# Reading a minibinder's interface with a Panacea domain protein

The starting design is a 65-residue minibinder that lays two helices against its target, an antitoxin SocA-like Panacea domain-containing protein from Alphaproteobacteria.

Target sequence: MTYVPNIPDWFLTRKAAQVTAFFALKSGGEINILKATKLIYLADRLSLERRDFPITNDTYVSMKFGPVNSYTYSYMNGAAPTRQEDWLEFISPRRHENLMLSQQIEIGDLDELSRGDIKLLEETWGKFKDIDRFALADWTHEFCPEWKDPAGSSIPIELARIFQVLEKNDPVDLAEDLQTERRMIAAFRAA

Starting design: SEAQELLRKYIRELRKWLKIADKDDEEFFYKQIRLFAEYIKDDPELMTELKEFVDEIVEKYANMN

Structure prediction before any mutation:
Amino acid sequence: MTYVPNIPDWFLTRKAAQVTAFFALKSGGEINILKATKLIYLADRLSLERRDFPITNDTYVSMKFGPVNSYTYSYMNGAAPTRQEDWLEFISPRRHENLMLSQQIEIGDLDELSRGDIKLLEETWGKFKDIDRFALADWTHEFCPEWKDPAGSSIPIELARIFQVLEKNDPVDLAEDLQTERRMIAAFRAA
Amino acid sequence: SEAQELLRKYIRELRKWLKIADKDDEEFFYKQIRLFAEYIKDDPELMTELKEFVDEIVEKYANMN
Repeated sequence: MTYVPNIPDWFLTRKAAQVTAFFALKSGGEINILKATKLIYLADRLSLERRDFPITNDTYVSMKFGPVNSYTYSYMNGAAPTRQEDWLEFISPRRHENLMLSQQIEIGDLDELSRGDIKLLEETWGKFKDIDRFALADWTHEFCPEWKDPAGSSIPIELARIFQVLEKNDPVDLAEDLQTERRMIAAFRAA
Repeated sequence: SEAQELLRKYIRELRKWLKIADKDDEEFFYKQIRLFAEYIKDDPELMTELKEFVDEIVEKYANMN
């Protein structure tokens, strides 16, 4: 029996699926999973740098091939036990190393994404689209100091550590703000 | 209540994010407001606070070039 990770009530699965769908769409409807994981992390990192809040409200871990959005990755691998219908609305079950759109869509159909989200996703795509997936992983090893080599397992990357690396003035307070957002989302859904 | 205090804290945090937001972020704030409005529609004190925050959003983006 396989361990199935718990997806917290505050995680915005449909929004994470749409961020993944954005990059799949930019890649012609299909994208390599390693490349997708790097692009999604880098988009959130850019958002934290520019806006102090992320595009996806995920948690982050260091893996062998760079930083990863942990709950989004669970959905990519079909390992998430809940809200799979929200994911499958946009992303088909994984085929080998690729993710595919589950339907024909345009960027305008991604209604969980604000114009500000789209701007940052476009910027991330534009910067990294032509970089091979392994070279992009190497890029994150070099240019994301929050990443630590996990030596065969995964290691959490704390939000405060990301804000500290980004040289924010109050990285612990900024991380606490995002924890309050998570509590607010969970409270709304429990009502 | 605990939910009321949490919402007030979140509105203060939205104000902090609004201070550094650019023109493309406006819709994010309205999306967050619509989400909260359903939650607090029967609380007149919180609705007043939400309306004050809406006025802050409108004022910021009306003044942008």

The binder's first helix runs along the target helix bearing D177, T180, E181 and M184. Its second helix reaches from target R115 past F53 to F188. All structures and effects on binding described here come from computational prediction, not laboratory measurement.

## The inner face of the first helix

Is the candidate with Y to N at position 10 predicted to bind more tightly than the starting design?

Result: No, far less tightly. Binder Y10 hydrogen bonds to target E181 and rests against E181 and M184. With asparagine, the model cannot place the binder reliably. The short amide probably lacks the reach and surface to replace the ring.

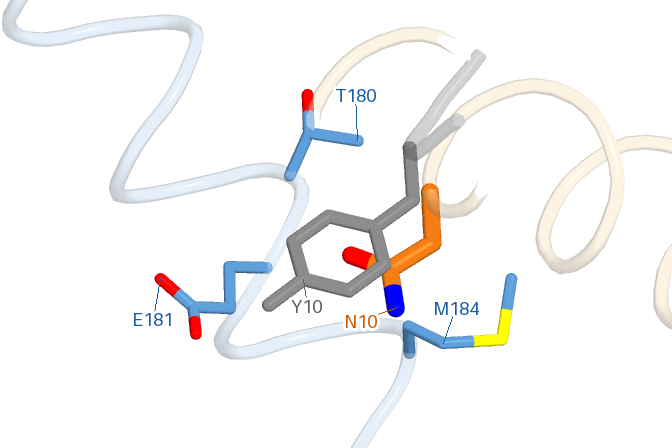
Y to N at position 10, with the old side chain gray, the new one orange, and target T180, E181 and M184 blue. The close-ups each come from a single predicted structure, whose polar contacts are dashed; the text follows the consensus of the predictions, so the two can differ.

Does W to H at position 17 weaken predicted binding?

Result: Yes, severely. Binder W17 lies against target F53 and L178, whereas the histidine candidate has no dependable binding arrangement. A smaller, more polar ring likely covers this hydrophobic patch poorly.

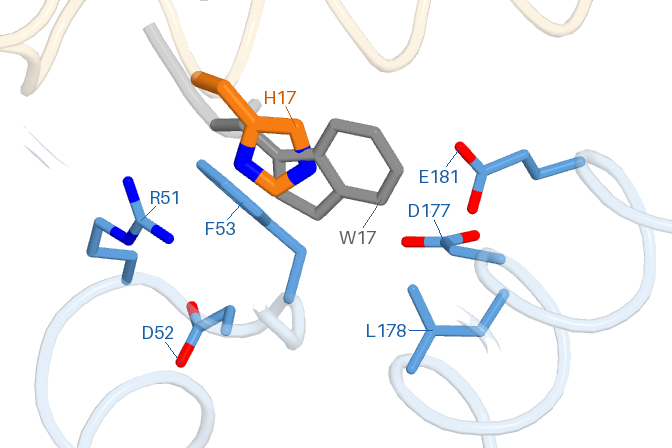
W to H at position 17, near target F53, L178 and E181.

Does E to Y at position 13 weaken or strengthen modelled binding?

Result: It weakens it. Binder E13 touches target D177, a like charge, and hydrogen bonds to T180. Tyrosine touches both but loses the hydrogen bond, and binder D24 no longer leans on target K119. The ring's bulk may cost more than removing the charge gains.

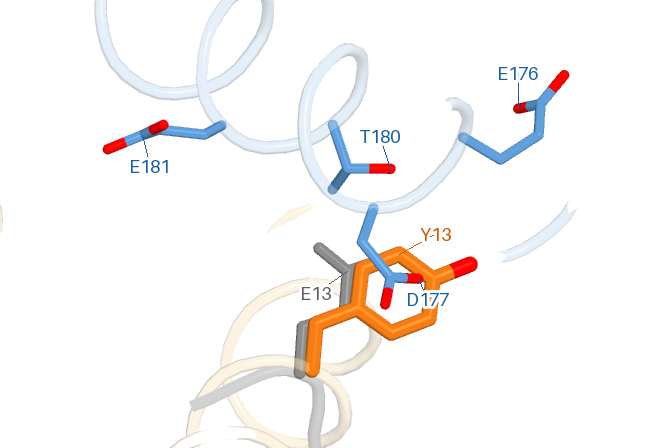
E to Y at position 13, beside target D177 and T180.

## The middle of the second helix

Would you expect Q to R at position 32 to weaken or strengthen the binder's grip?

Result: It strengthens the predicted grip, and this candidate becomes the running best. Glutamine only grazes target E181, while arginine lies against it and forms a salt bridge. Binder L35 also gains contact with target I185, although binder D24 loses its packing against K119. The charge pairing plausibly outweighs repulsion from nearby target K15.

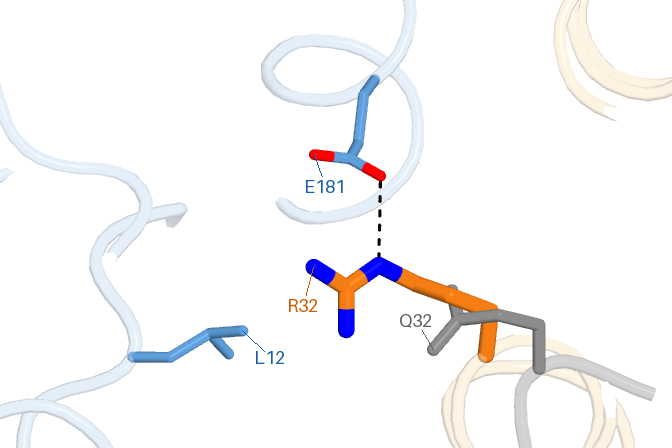
Q to R at position 32, with target L12 and E181.

Should E to Q at position 27, together with Y to I at position 39, be considered a predicted downgrade from the running best?

Result: Yes, a downgrade. Binder E27 hardly reaches target S114, whereas Q27 rests on it and hydrogen bonds to the R115 backbone. Binder I39 still meets target F188, as tyrosine does, but binder L35 loses target I185. Giving up the large ring may be the cost, though neither change is tested alone.

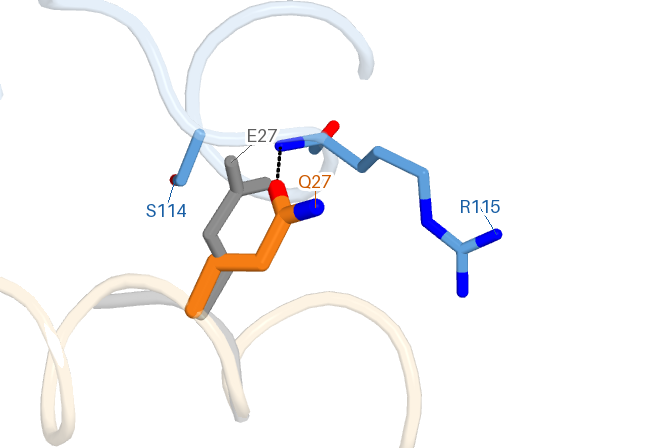
E to Q at position 27, beside target S114 and R115.

With K to E at position 23 and R to E at position 32, is the binder expected to hold more tightly than the running best?

Result: No, much less tightly. Position 23 goes from brushing target R115 to making a backbone hydrogen bond with it, and binder W17 gains contact with target D177. Position 32, however, trades its salt bridge to target E181 for a pairing of negative charges, the likelier source of harm.

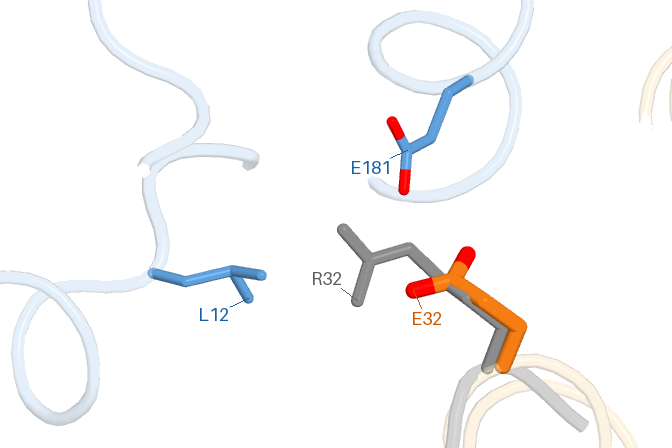
R to E at position 32 in the paired candidate, with target L12 and E181.

Does R to E at position 32 alone weaken computed binding?

Result: Yes, greatly. A like charge again replaces the salt bridge to target E181, and a new bridge from binder E27 to target R115 does not compensate. This change is enough by itself for a large loss, probably through repulsion.

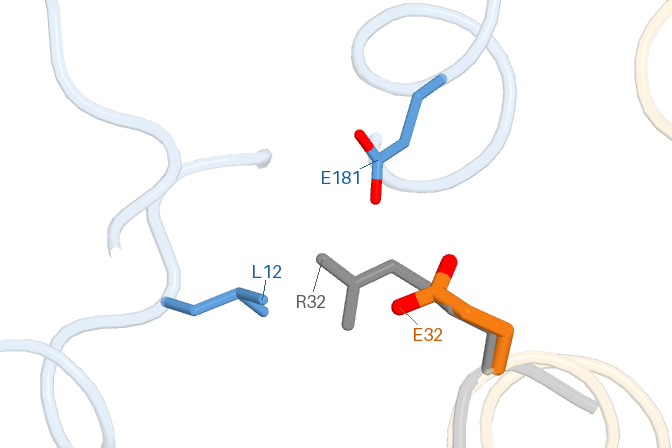
R to E at position 32 alone, with target L12 and E181.

Does F to Y at position 28 weaken or strengthen predicted binding?

Result: It weakens it. Either ring sits against target F53, and binder W17 gains contact with target D177, so the contacts do not explain the loss. The added hydroxyl may be costly to bury.

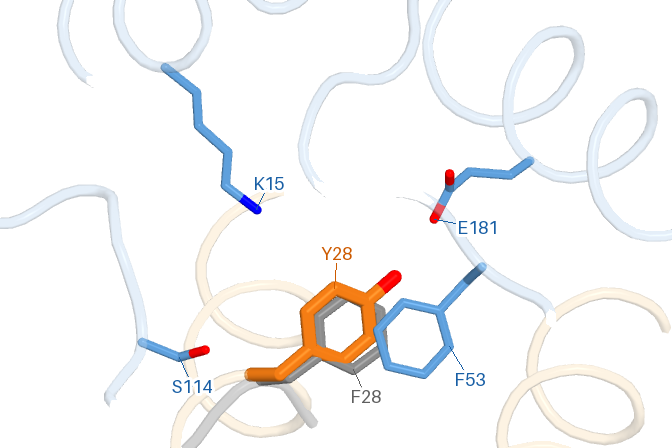
F to Y at position 28, among target K15, F53, S114 and E181.

## Around the target's acidic stretch

Would you say K to L at position 9 loosens or tightens the modelled grip?

Result: Neither, the grip is essentially unchanged, and K9 stays. Leucine keeps the contact with target T180 while shedding both a salt bridge to E176 and a like-charge encounter with R183. Those effects may cancel.

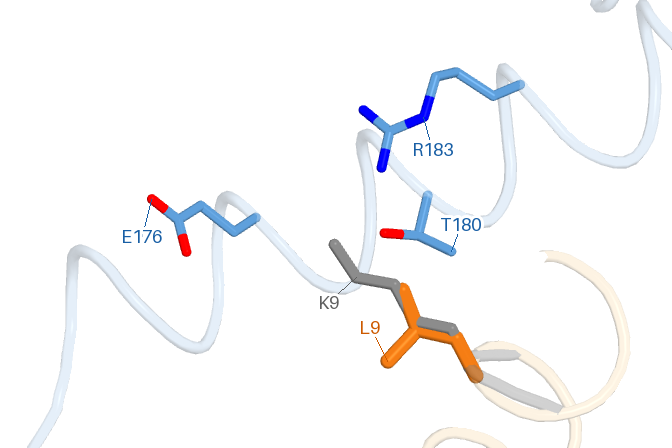
K to L at position 9, near target E176, T180 and R183.

Is the candidate with F to M at position 28 and R to F at position 32 a predicted downgrade from the running best?

Result: Yes, a large one. The changes remove the ring lying on target F53 and the charge paired with target E181. No trustworthy pose emerges, so the new contacts are unknown, and the loss cannot be assigned to either change.

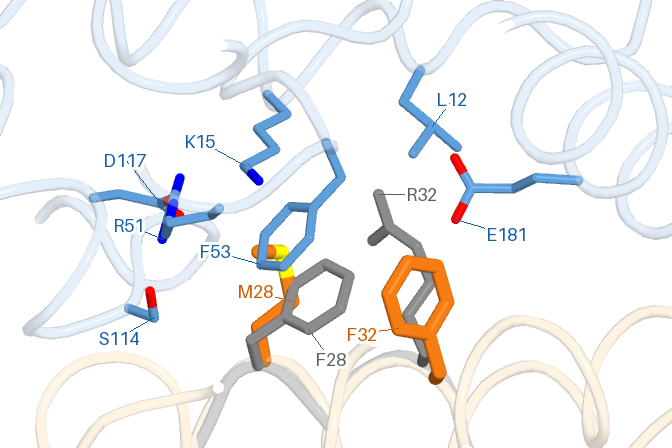
F to M at position 28 and R to F at position 32, laid onto the earlier design's pose near target K15, F53 and E181.

Does the candidate with E to V at position 13 bind more tightly in the model than the running best does?

Result: Yes, far more tightly, and V13 joins R32 in the running best. Valine keeps the contacts with target D177 and T180 without bringing a negative charge. Binder Y10 gains target T180 and binder L35 gains M184, while binder I40 loses F188. Since tyrosine also removes the charge yet fares worse, the site appears to prefer a side chain both neutral and compact.

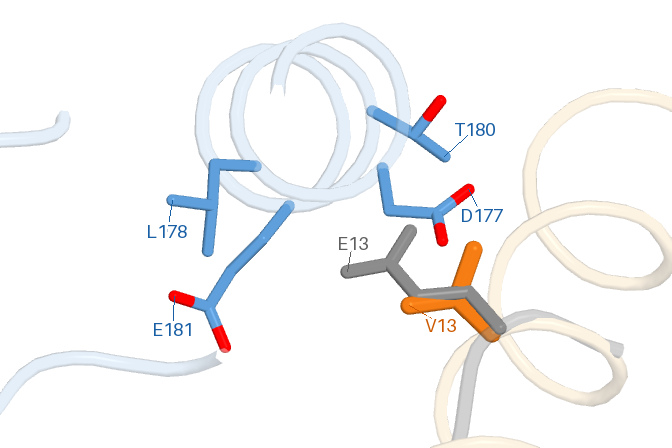
E to V at position 13, with target D177, L178, T180 and E181.

## The hydrophobic patch at target M184 and F188

Does L to V at position 7 weaken predicted binding?

Result: No, binding looks unaffected, and the running best stands. Leucine touches target F188, whereas valine touches M184. Binder K31 gains contact with target E112 as binder L35 loses M184, apparently an even exchange.

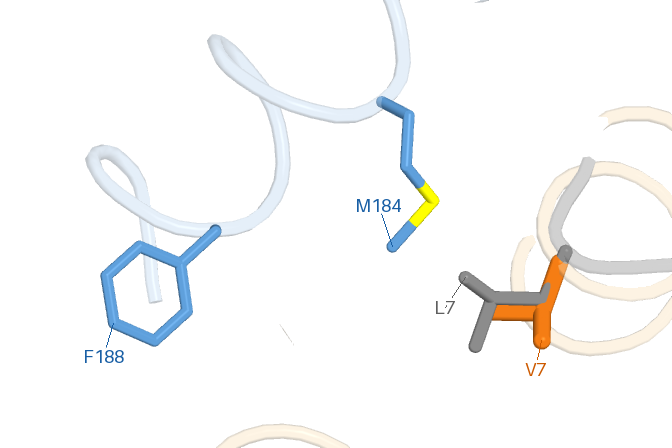
L to V at position 7, beside target M184 and F188.

Do R to I at position 32 and F to L at position 36 together weaken or strengthen computed binding?

Result: Neither; it holds steady, and the pair is not kept. Binder I32 gives up the salt bridge and has no lasting target contact, while L36 meets target M184 and F188 as phenylalanine does. Binder L35 switches from target M184 to F188, and binder Y39 gains M184 and A187. This added packing might offset the missing bridge.

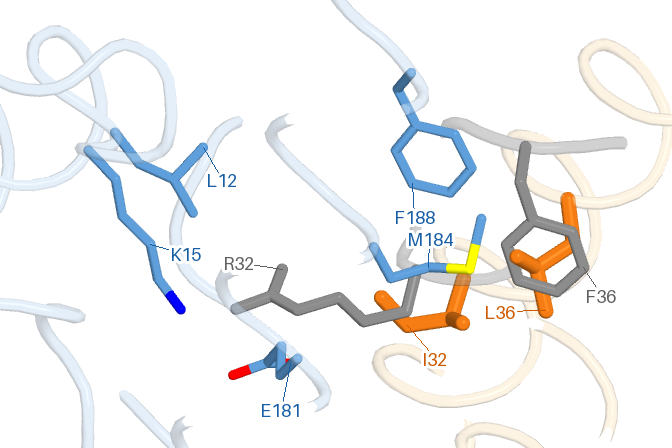
R to I at position 32 and F to L at position 36, with target K15, E181, M184 and F188.

Would you expect F to L at position 36 alone to weaken or strengthen the grip?

Result: Neither, the predicted grip is about the same, so the running best remains. Leucine keeps target F188 but loses M184, and binder L35 and Y39 shift as in the previous candidate. Binder R32 stops packing against target E181. Similar outcomes with arginine and isoleucine suggest that the salt bridge adds little in this setting.

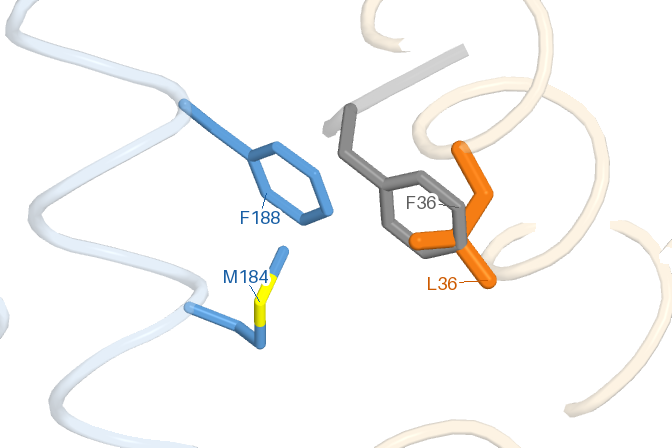
F to L at position 36, beside target M184 and F188.

Should combining L to V at position 7 with F to L at position 36 count as a predicted downgrade from the running best?

Result: No, an upgrade, and both changes are kept. Position 7 moves from target F188 to M184, and binder L36 touches both. Binder L35 again trades target M184 for F188, and binder Y39 gains M184 and A187. Binder K31 loses its hydrogen bond to the target D111 backbone, and binder R32 loses packing against E181 but keeps the salt bridge. Each change is neutral alone, so the two smaller side chains may let the helices settle together over this patch.

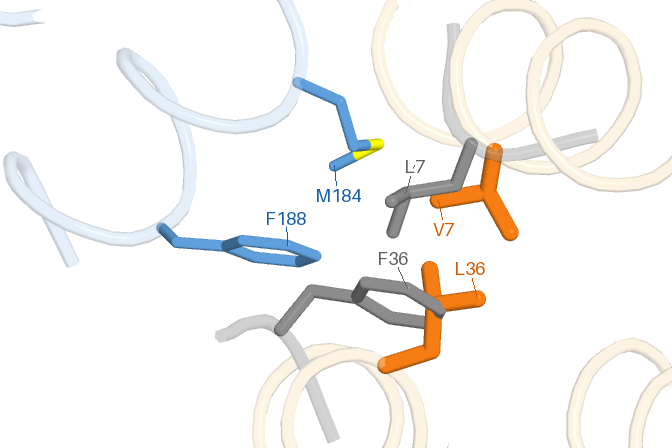
L to V at position 7 and F to L at position 36, with target M184 and F188.

## The interface as a whole

The best design overall carries V7, V13, R32 and L36. It has a confidently modelled interface and is predicted to bind far better than the starting design.

Final design: SEAQELVRKYIRVLRKWLKIADKDDEEFFYKRIRLLAEYIKDDPELMTELKEFVDEIVEKYANMN

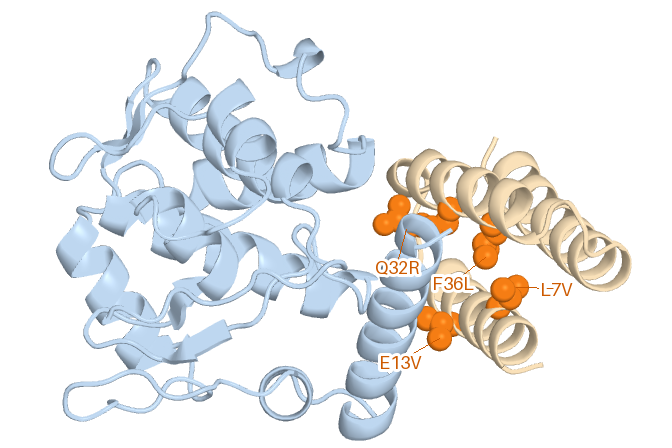
The whole final complex, with the target pale blue, the binder pale orange, and side chains that differ from the start as orange spheres.

The predictions favor an aromatic center on the binder: Y10 against target T180, E181 and M184, W17 against target F53 and L178, and F28 against target F53. They favor a compact, neutral side chain at binder position 13, facing target D177. At position 32, arginine suits target E181, though isoleucine is tolerated alongside L36.

Over target M184 and F188, the predictions favor binder V7 and L36 as a pair, accompanied by L6, L35 and Y39. Binder K16, D22, D25 and K31 form modelled salt bridges with target D177, K119, R51 and E112 respectively, although no candidate tests their worth.

The predictions argue against smaller polar replacements at binder positions 10 and 17, a hydroxyl on the ring at 28, a bulky ring at 13, and a negative charge at 13 or 32, where the target presents acids of its own.